# Reading the interface of a minibinder for acireductone dioxygenase

This site on acireductone dioxygenase, from the fungal group leotiomyceta, sets greasy side chains close beside acidic and basic ones. A binder has to cover the nonpolar surface without stranding charged groups away from water or a partner, and it must do so across helix, strand and loop. Here the binder is a 64-residue protein with three helices.

Target sequence: MKAYWYDNKPGDQREPHDSGRPVTVDYLASIGVQYYHFPSLESVNELAKERGYKNRDEIVVSPQAMGDVYEEKVKMFFNEHLHEDEEIRYIRDGEGYFDVRGQEDEWVRIKLAKDDLIILPAGIYHRFTTDDKNYVKAMRLFQEEPKWTPLNRGPDVDENSHRQSYLRTIQNKTVA

Starting binder: GSSDYNKPLTEAEIREFIAAFREVLAEARRRARGGEPDYQEFFRALERYLKRKGRSRLLKLFRI

The two are predicted to dock like this:
């Protein structure tokens, strides 16, 4: 796993956009994002038991899997949004970027590859893209049946109860 | 188990989603008259389309 502040430069979303300013796993934890590196499915299963992730599936994002709609889907995954549940992704193969909003509403870019597991809290604004290899296979884990439709950032979604709860949680952690 | 979303989507179901996505996107682009479509409205339209067809199972392809 590699994380860094996004460079905010123009260019294809699938480029690295690395500002040269690294982000630590401890910083990710401070904004509610948890990371694990699990070379084996046994470790994933143990985490799932501990956290109550009762359900799982797999998704493949690639031109081969999605045909001619691939480019539009990757563009749509890159619209900034939140969900009202945790987002738990374990990378089975390939690689991709998760961007999350950190302090001062700045983008953190997180590169995930095989055996990387990320947990995004409900209410965090984020986006996703493949990199220039155009391929990721991810296991998705769920506590409950999720709502599938993203809540795109805007004035109404800023007032969402899960968004406001998330902000209160990270404010309490950053006061110290 | 108690939820069918644990079953893998078939190749036929993925192709069905792609066809629905393509159709709804084409309409969204016509309404945008050459501009960028409103993706929030597109997702709502695609969700309504799939639900009307009894294909809510395909909504799981909305998210990474």
């Amino acid at each position: 796993m590699k994380a860094y502040w996004y460079d905010n430069k123009p260019g294809d979303q699938r480029e690295p956009h690395d500002s040269g300013r690294p982000v630590t796993v401890d910083y990710l934890a401070s904004i509610g994002v948890q990371y694990y590196h699990f070379p084996s499915l046994e470790s994933v299963n143990e985490l799932a038991k501990e956290r109550g992730y009762k359900n799982r599936d797999e998704i493949v994002v690639s031109p081969q899997a999605m045909g001619d709609v691939y480019e539009e889907k990757v563009k749509m995954f890159f619209n900034e949004h939140l969900h009202e549940d945790e987002e738990i992704r374990y990378i089975r193969d390939g690689e991709g970027y998760f961007d999350v909003r950190g302090q001062e509403d700045e983008w953190v870019r997180i590169k995930l590859a095989k055996d990387d597991l990320i947990i995004l809290p409900a209410g965090i604004y984020h986006r996703f893209t493949t990199d220039d290899k155009n391929y990721v296979k991810a296991m998705r884990l769920f506590q409950e049946e999720p709502k599938w439709t993203p809540l795109n950032r805007g004035p109404d979604v800023d007032e969402n109860s899960h968004r406001q709860s998330y902000l209160r949680t990270i404010q309490n952690k950053t006061v110290a | 188990g108690s939820s069918d979303y644990n079953k893998p989507l078939t190749e036929a179901e993925i192709r069905e989603f792609i066809a629905a996505f393509r159709e709804v996107l084409a309409e969204a682009r016509r309404r945008a008259r050459g501009g960028e479509p409103d993706y929030q409205e597109f997702f709502r339209a695609l969700e309504r389309y799939l639900k009307r067809k009894g294909r809510s199972r395909l909504l799981k392809l909305f998210r990474i």

Every structure and every effect on binding described here is computed, not measured. Each trial applies mutations to the incumbent, the best design so far, and is judged against it. Mutated residues always belong to the binder.

## Trial 1

What happens when R22K in helix 1 is paired with K60Q in helix 3?

Result: Predicted binding is essentially unchanged, and the starting design remains the incumbent. K22 keeps the salt bridge to target D68 and adds contact with target V69, while neutral Q60 gives up the bridge to target D57. A gain and a loss may be cancelling.

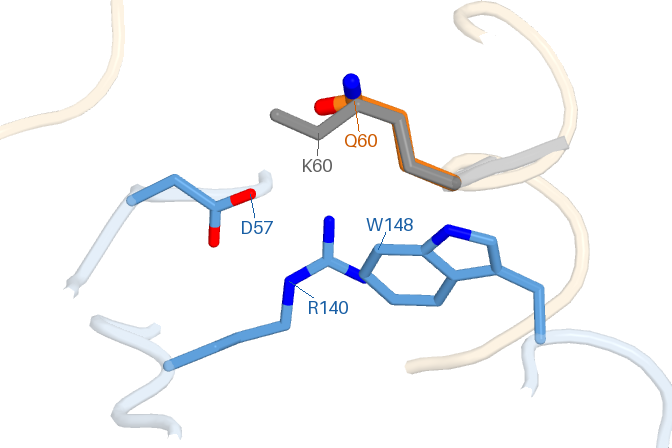
K60Q is shown with the old side chain gray, the new one orange, and target D57, R140 and W148 blue. Dashes in these pictures mark polar contacts in a single prediction; the description keeps to bonds found in a majority of the models.

## Trial 2

How does the binder fare with F62W in helix 3 and I64Q at its C-terminus?

Result: It comes out behind in the prediction. The bulkier W62 leaves target W148 and T149 for M76 and P150. Q64 stays against target F77 and F128 but loses F98, and a polar amide probably suits this aromatic pocket poorly. Either mutation could be responsible.

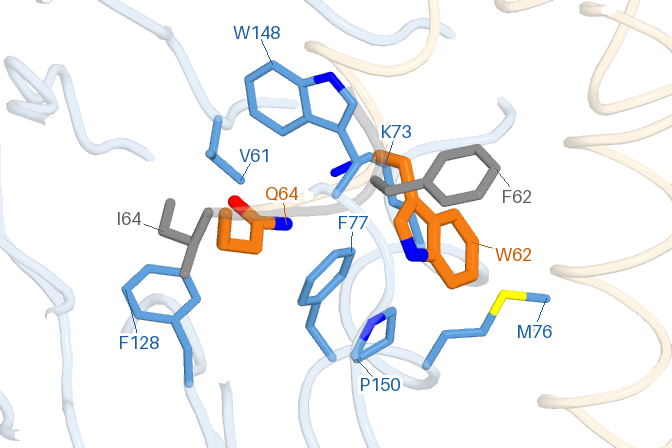
I64Q and F62W appear among target M76, F77, F128, W148 and P150.

## Trial 3

What follows from S3A in the N-terminal loop together with K60R?

Result: The prediction is about level, so the incumbent stays. S3 only grazes target N55, leaving little to lose. R60 preserves the salt bridge to target D57 and the contact with W148, though it brings its positive charge near target R140.

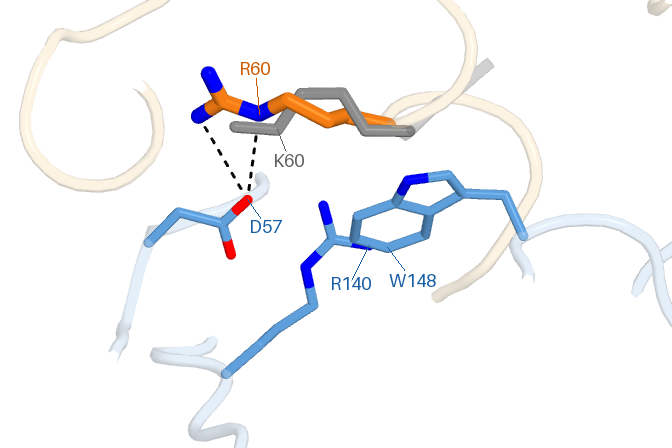
K60R is drawn beside target D57, R140 and W148.

## Trial 4

What is the effect of L61V in helix 3 combined with I64Q?

Result: The predicted effect is strongly negative. In the incumbent, the L61 backbone hydrogen-bonds to target K73, and I64 nestles among target F77, F98 and F128. The variant cannot be placed reliably, so its contacts are unknown. Valine's lower helix propensity and glutamine's polarity may both contribute.

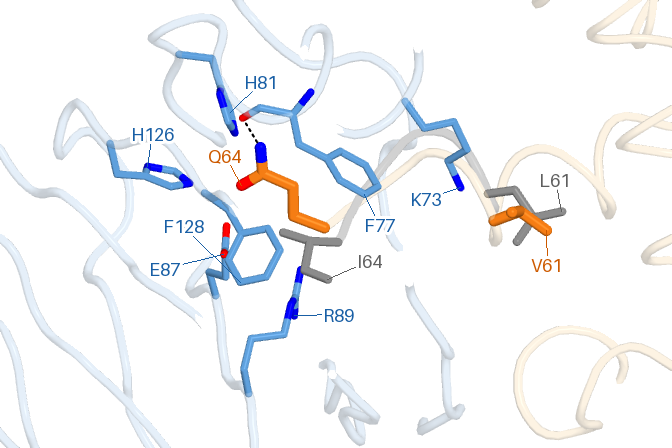
I64Q and L61V are shown with target K73, F77, R89 and F128.

## Trial 5

Where do the loop mutations Y5R and E36N leave the design?

Result: It is expected to be a much weaker binder, with no dependable bound arrangement. The mutations remove a ring that lies against target N55 and E145 and an acid that pairs with target K75. Their separate costs cannot be told apart.

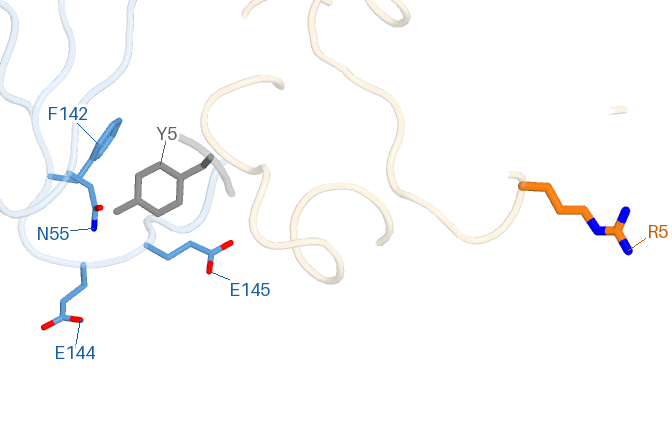
Y5R, with the variant laid onto the earlier design's pose, is shown near target N55, F142, E144 and E145.

## Trial 6

Does exchanging isomers, through L61I and I64L, make a difference?

Result: The exchange is computed to be highly unfavorable. I61 adds contact with target M66, and L64 still meets target F77, F98 and F128. Elsewhere, binder E36 and Y39 let go of target K75, and binder K60 approaches the like charge of target R140. The local contacts do not explain so large a drop.

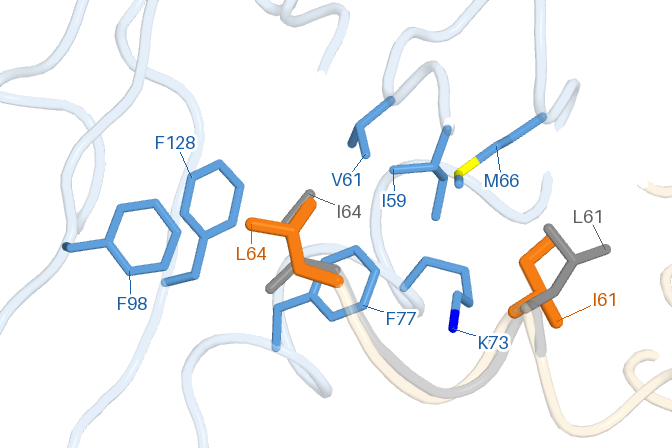
I64L and L61I appear with target M66, K73, F77, F98 and F128.

## Trial 7

How do F21I in helix 1 and R63H in the C-terminal tail affect the design?

Result: It falls far behind in the prediction. I21 retains target V69 and K73 but no longer reaches E72 or M76. Shorter and mostly neutral, H63 forfeits the salt bridges to target D85 and E87 and settles by H81 and P150. The whole binder shifts, plausibly because both anchors are disturbed.

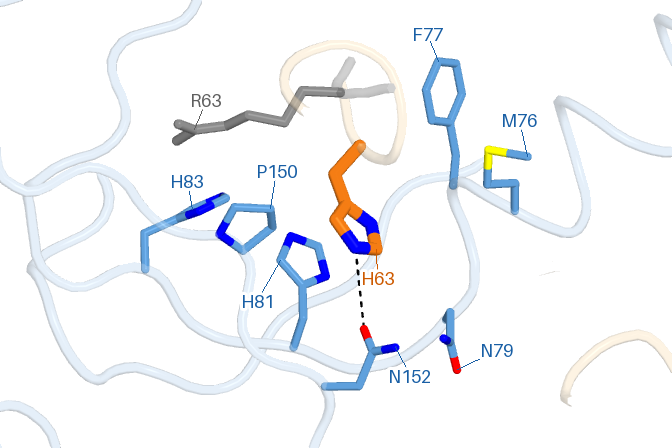
R63H is shown amid target F77, N79, H81, H83 and P150.

## Trial 8

What if S3A is combined with K60Q?

Result: This variant is expected to be a weaker binder. A3 makes no lasting contact, and Q60 keeps its backbone hydrogen bond to target R140 but lacks the salt bridge to D57. Since S3A is tolerated alongside K60R, the missing charge is the likely cause, and R22K may offset that loss in trial 1.

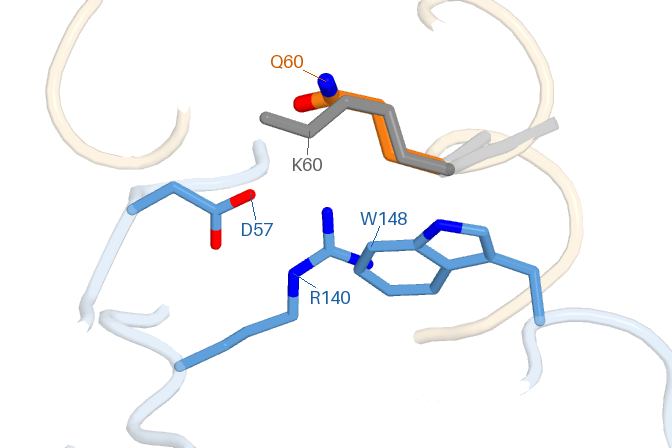
K60Q is pictured with target D57, R140 and W148.

## Trial 9

How does helix 3 respond to the aromatic mutations L59F and K60Y?

Result: The predicted effect is negative. Both rings rest against target W148, but so do the side chains they replace. Y60 cannot form the salt bridge to target D57, so the binder seems to surrender a charge pair for little in return.

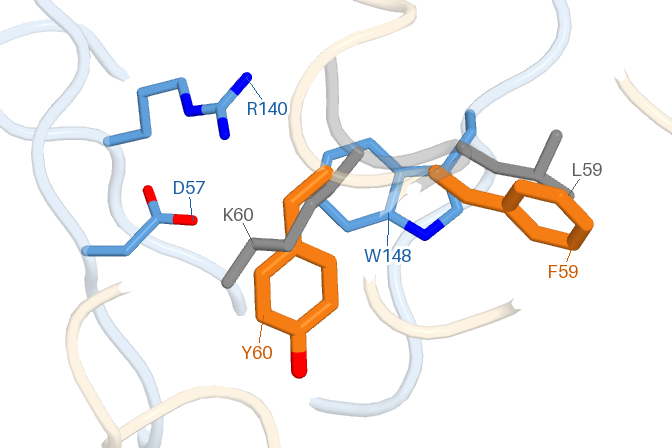
K60Y and L59F are drawn near target D57, R140 and W148.

## Trial 10

What comes of L25M in helix 1 with F43Y in helix 2?

Result: The variant comes out ahead in the prediction and becomes the incumbent, carrying both mutations forward. M25 leans on target E72, as leucine does. Y43 keeps target M76 and P150 and also reaches T149. A hydroxyl-tipped ring may suit this partly polar edge, although neither mutation is tested alone.

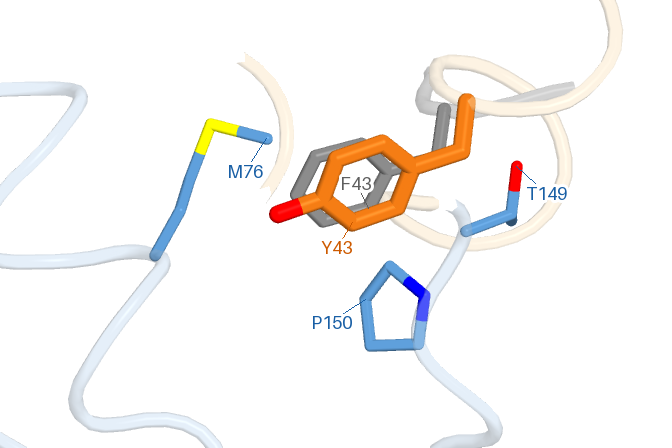
F43Y is shown beside target M76, T149 and P150.

## Trial 11

How does the new incumbent take K60D and L61V?

Result: The pair is computed to be very unfavorable, and no trustworthy placement emerges. Aspartate would put a negative charge where K60 pairs with target D57, suggesting repulsion. However, trial 4 shares both L61V and this outcome, so valine may also be to blame.

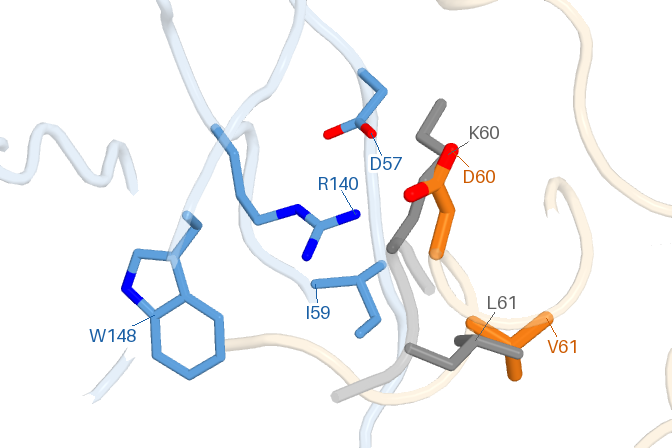
K60D and L61V appear with target D57, I59, R140 and W148.

## Trial 12

What is the net effect of Y5W and F62L?

Result: The prediction hardly moves, and neither mutation is kept. The broader W5 extends its coverage to target E144 and P146. L62 merely brushes target W148 and T149, where phenylalanine sits snugly. Extra contact at one end of the chain may compensate for less at the other.

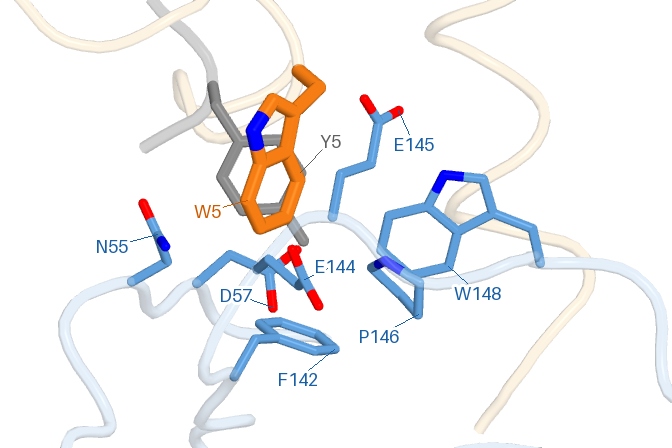
Y5W is shown with target N55, F142, E144, E145, P146 and W148.

## Trial 13

What happens with R29Y in helix 1 and E47L in helix 2?

Result: A weaker binder is expected. Y29 offers target E72 a hydrogen bond in place of a salt bridge, and binder Y39 loses its own hydrogen bond to that acid. L47 touches target T149 but cannot hydrogen-bond through its side chain. Both changes erode polar pairing, which probably accounts for the cost.

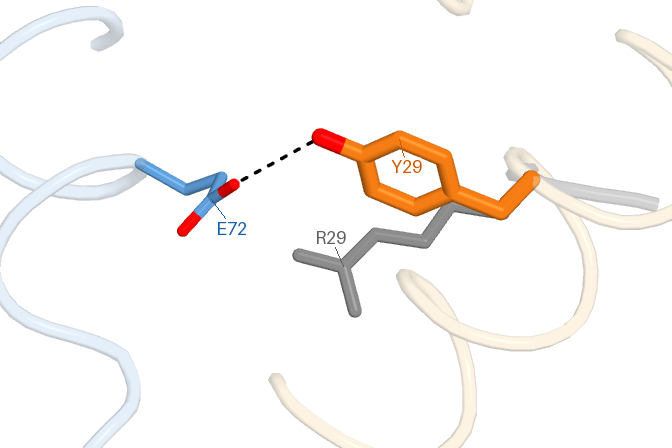
R29Y is shown by target E72, with the old binder laid onto the new pose.

## Trial 14

How do N6S in the N-terminal loop and K60F compare with the incumbent?

Result: Together they come out behind in the prediction. S6 loses target N55 and holds only a backbone hydrogen bond with R56. F60 lies against target W148 but cannot pair with D57, consistent with a preference for positive charge here.

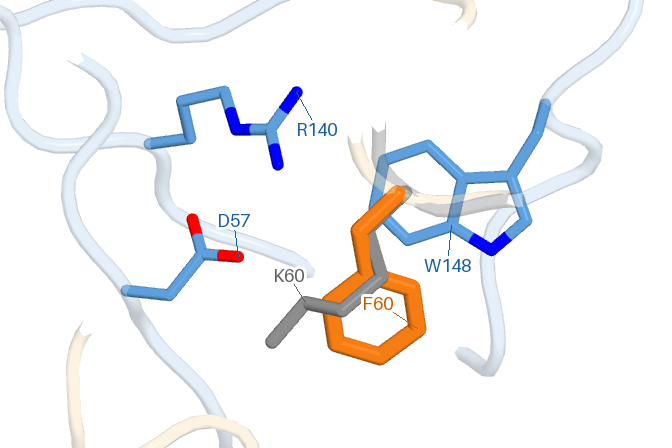
K60F is drawn with target D57, R140 and W148.

## Trial 15

What do N6D and R29K do together?

Result: The computed effect is roughly neutral, leaving the incumbent in place. K29 maintains the salt bridge to target E72, so either basic residue appears to serve. D6 loses the hydrogen bonds to target N55 and R56, which suggests that they contribute little.

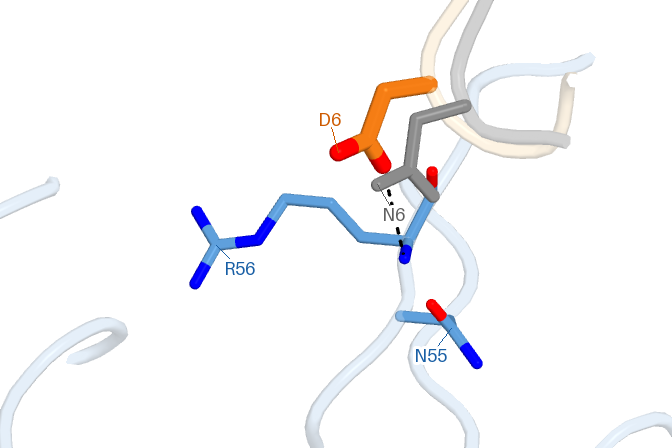
N6D appears beside target N55 and R56.

## Trial 16

What is the outcome of I18M and F21Y, both in helix 1?

Result: The predicted effect is large and negative. M18 moves off target M66 toward E72 and K73. Y21 retains only target M76, whereas phenylalanine also spans V69, E72 and K73. The added hydroxyl may fit this close interface badly, or methionine may displace the ring.

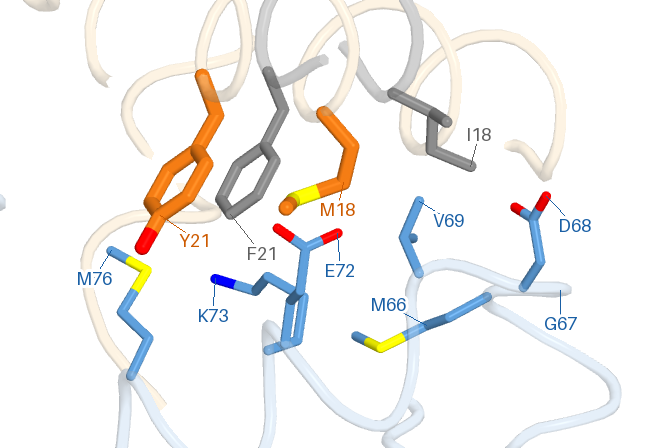
I18M and F21Y are shown along target M66, V69, E72, K73 and M76.

## Trial 17

How does E47L fare when joined by R63D?

Result: The design is expected to be a far weaker binder. D63 still hydrogen-bonds to target H83, but it loses the salt bridges to D85 and E87 and faces E87 with a like charge. L47 scarcely reaches target T149. Charge reversal is the likelier main cause, though it is not isolated.

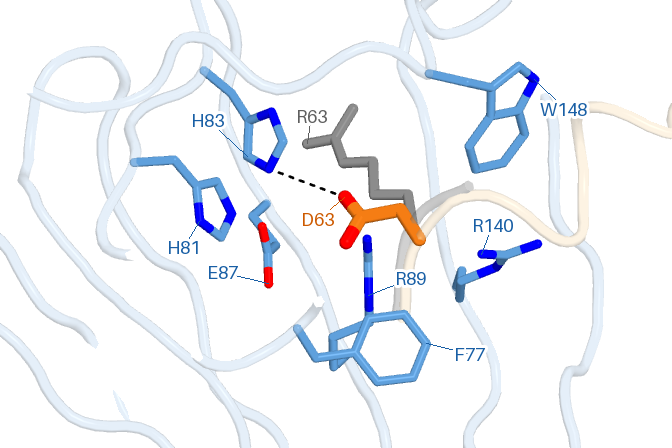
R63D is pictured among target H83, E87, R89, R140 and W148.

## Trial 18

What does the prediction make of Y5F with F62R?

Result: The combination is computed to be unfavorable. F5 keeps tyrosine's contacts and adds target R56 and P146. R62 hydrogen-bonds to target T149 but abandons W148, while binder I64 slips from target F98. Looser nonpolar contact around the C-terminus is a plausible explanation.

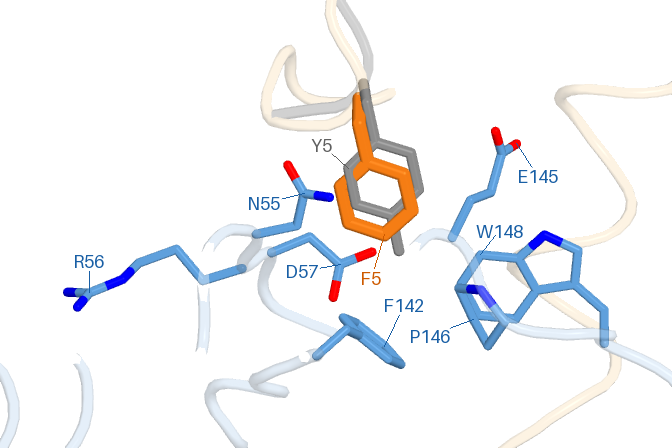
Y5F is drawn with target N55, R56, F142, E145, P146 and W148.

## Trial 19

Where do F17Y and R22K, both in helix 1, place the design?

Result: It is expected to be a stronger binder and becomes the incumbent, with both mutations kept. F17 only skims target K73, whereas Y17 rests against it and forms a hydrogen bond. K22 again adds target V69 while holding the salt bridge to D68. Either or both may supply the gain.

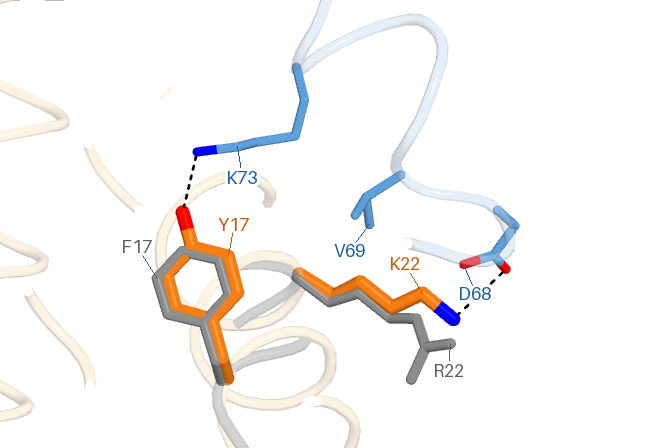
R22K and F17Y are shown with target D68, V69 and K73.

## The best design

The trial 19 variant, carrying F17Y, R22K, L25M and F43Y, is the best overall and comes out far ahead of the starting design in the prediction.

Final binder: GSSDYNKPLTEAEIREYIAAFKEVMAEARRRARGGEPDYQEFYRALERYLKRKGRSRLLKLFRI

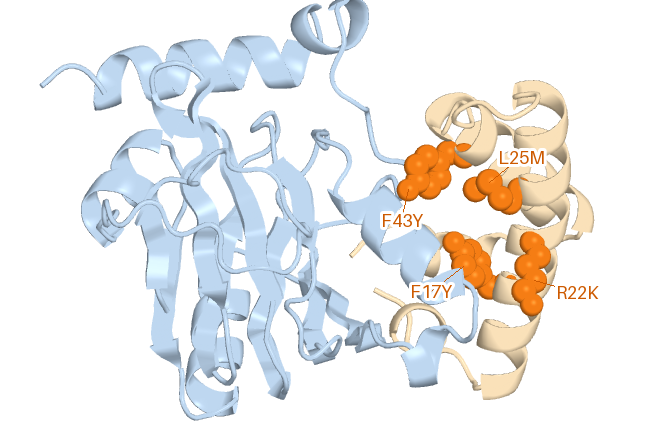
The whole final complex shows the target in pale blue, the binder in pale orange, and side chains that differ from the start as orange spheres.

## What this target wants from a binder

Because the mutations come in pairs, preferences at single positions are inferences. At the binder's C-terminal end, the predictions favor lysine or arginine at 60 for target D57, leucine at 61, and phenylalanine at 62 against target W148. They also favor arginine at 63 for target D85 and E87, and isoleucine at 64 among target F77, F98 and F128.

Along the target's helix, they favor isoleucine at binder position 18 and phenylalanine at 21, with lysine at 22 for target D68 and a basic residue at 29 for target E72. Tyrosines at 17 and 43, near target K73 and T149, belong to favorable pairs, as does methionine at 25. Position 5 appears to suit an aromatic ring, and the glutamates at 36 and 47 seem worth keeping, while positions 3 and 6 look tolerant.

The predictions argue against removing or reversing the positive charges at 60 and 63, putting polar side chains at 62 or 64, and reshaping the pairs at 18 and 21 or at 61 and 64, where even conservative changes carry a large computed cost.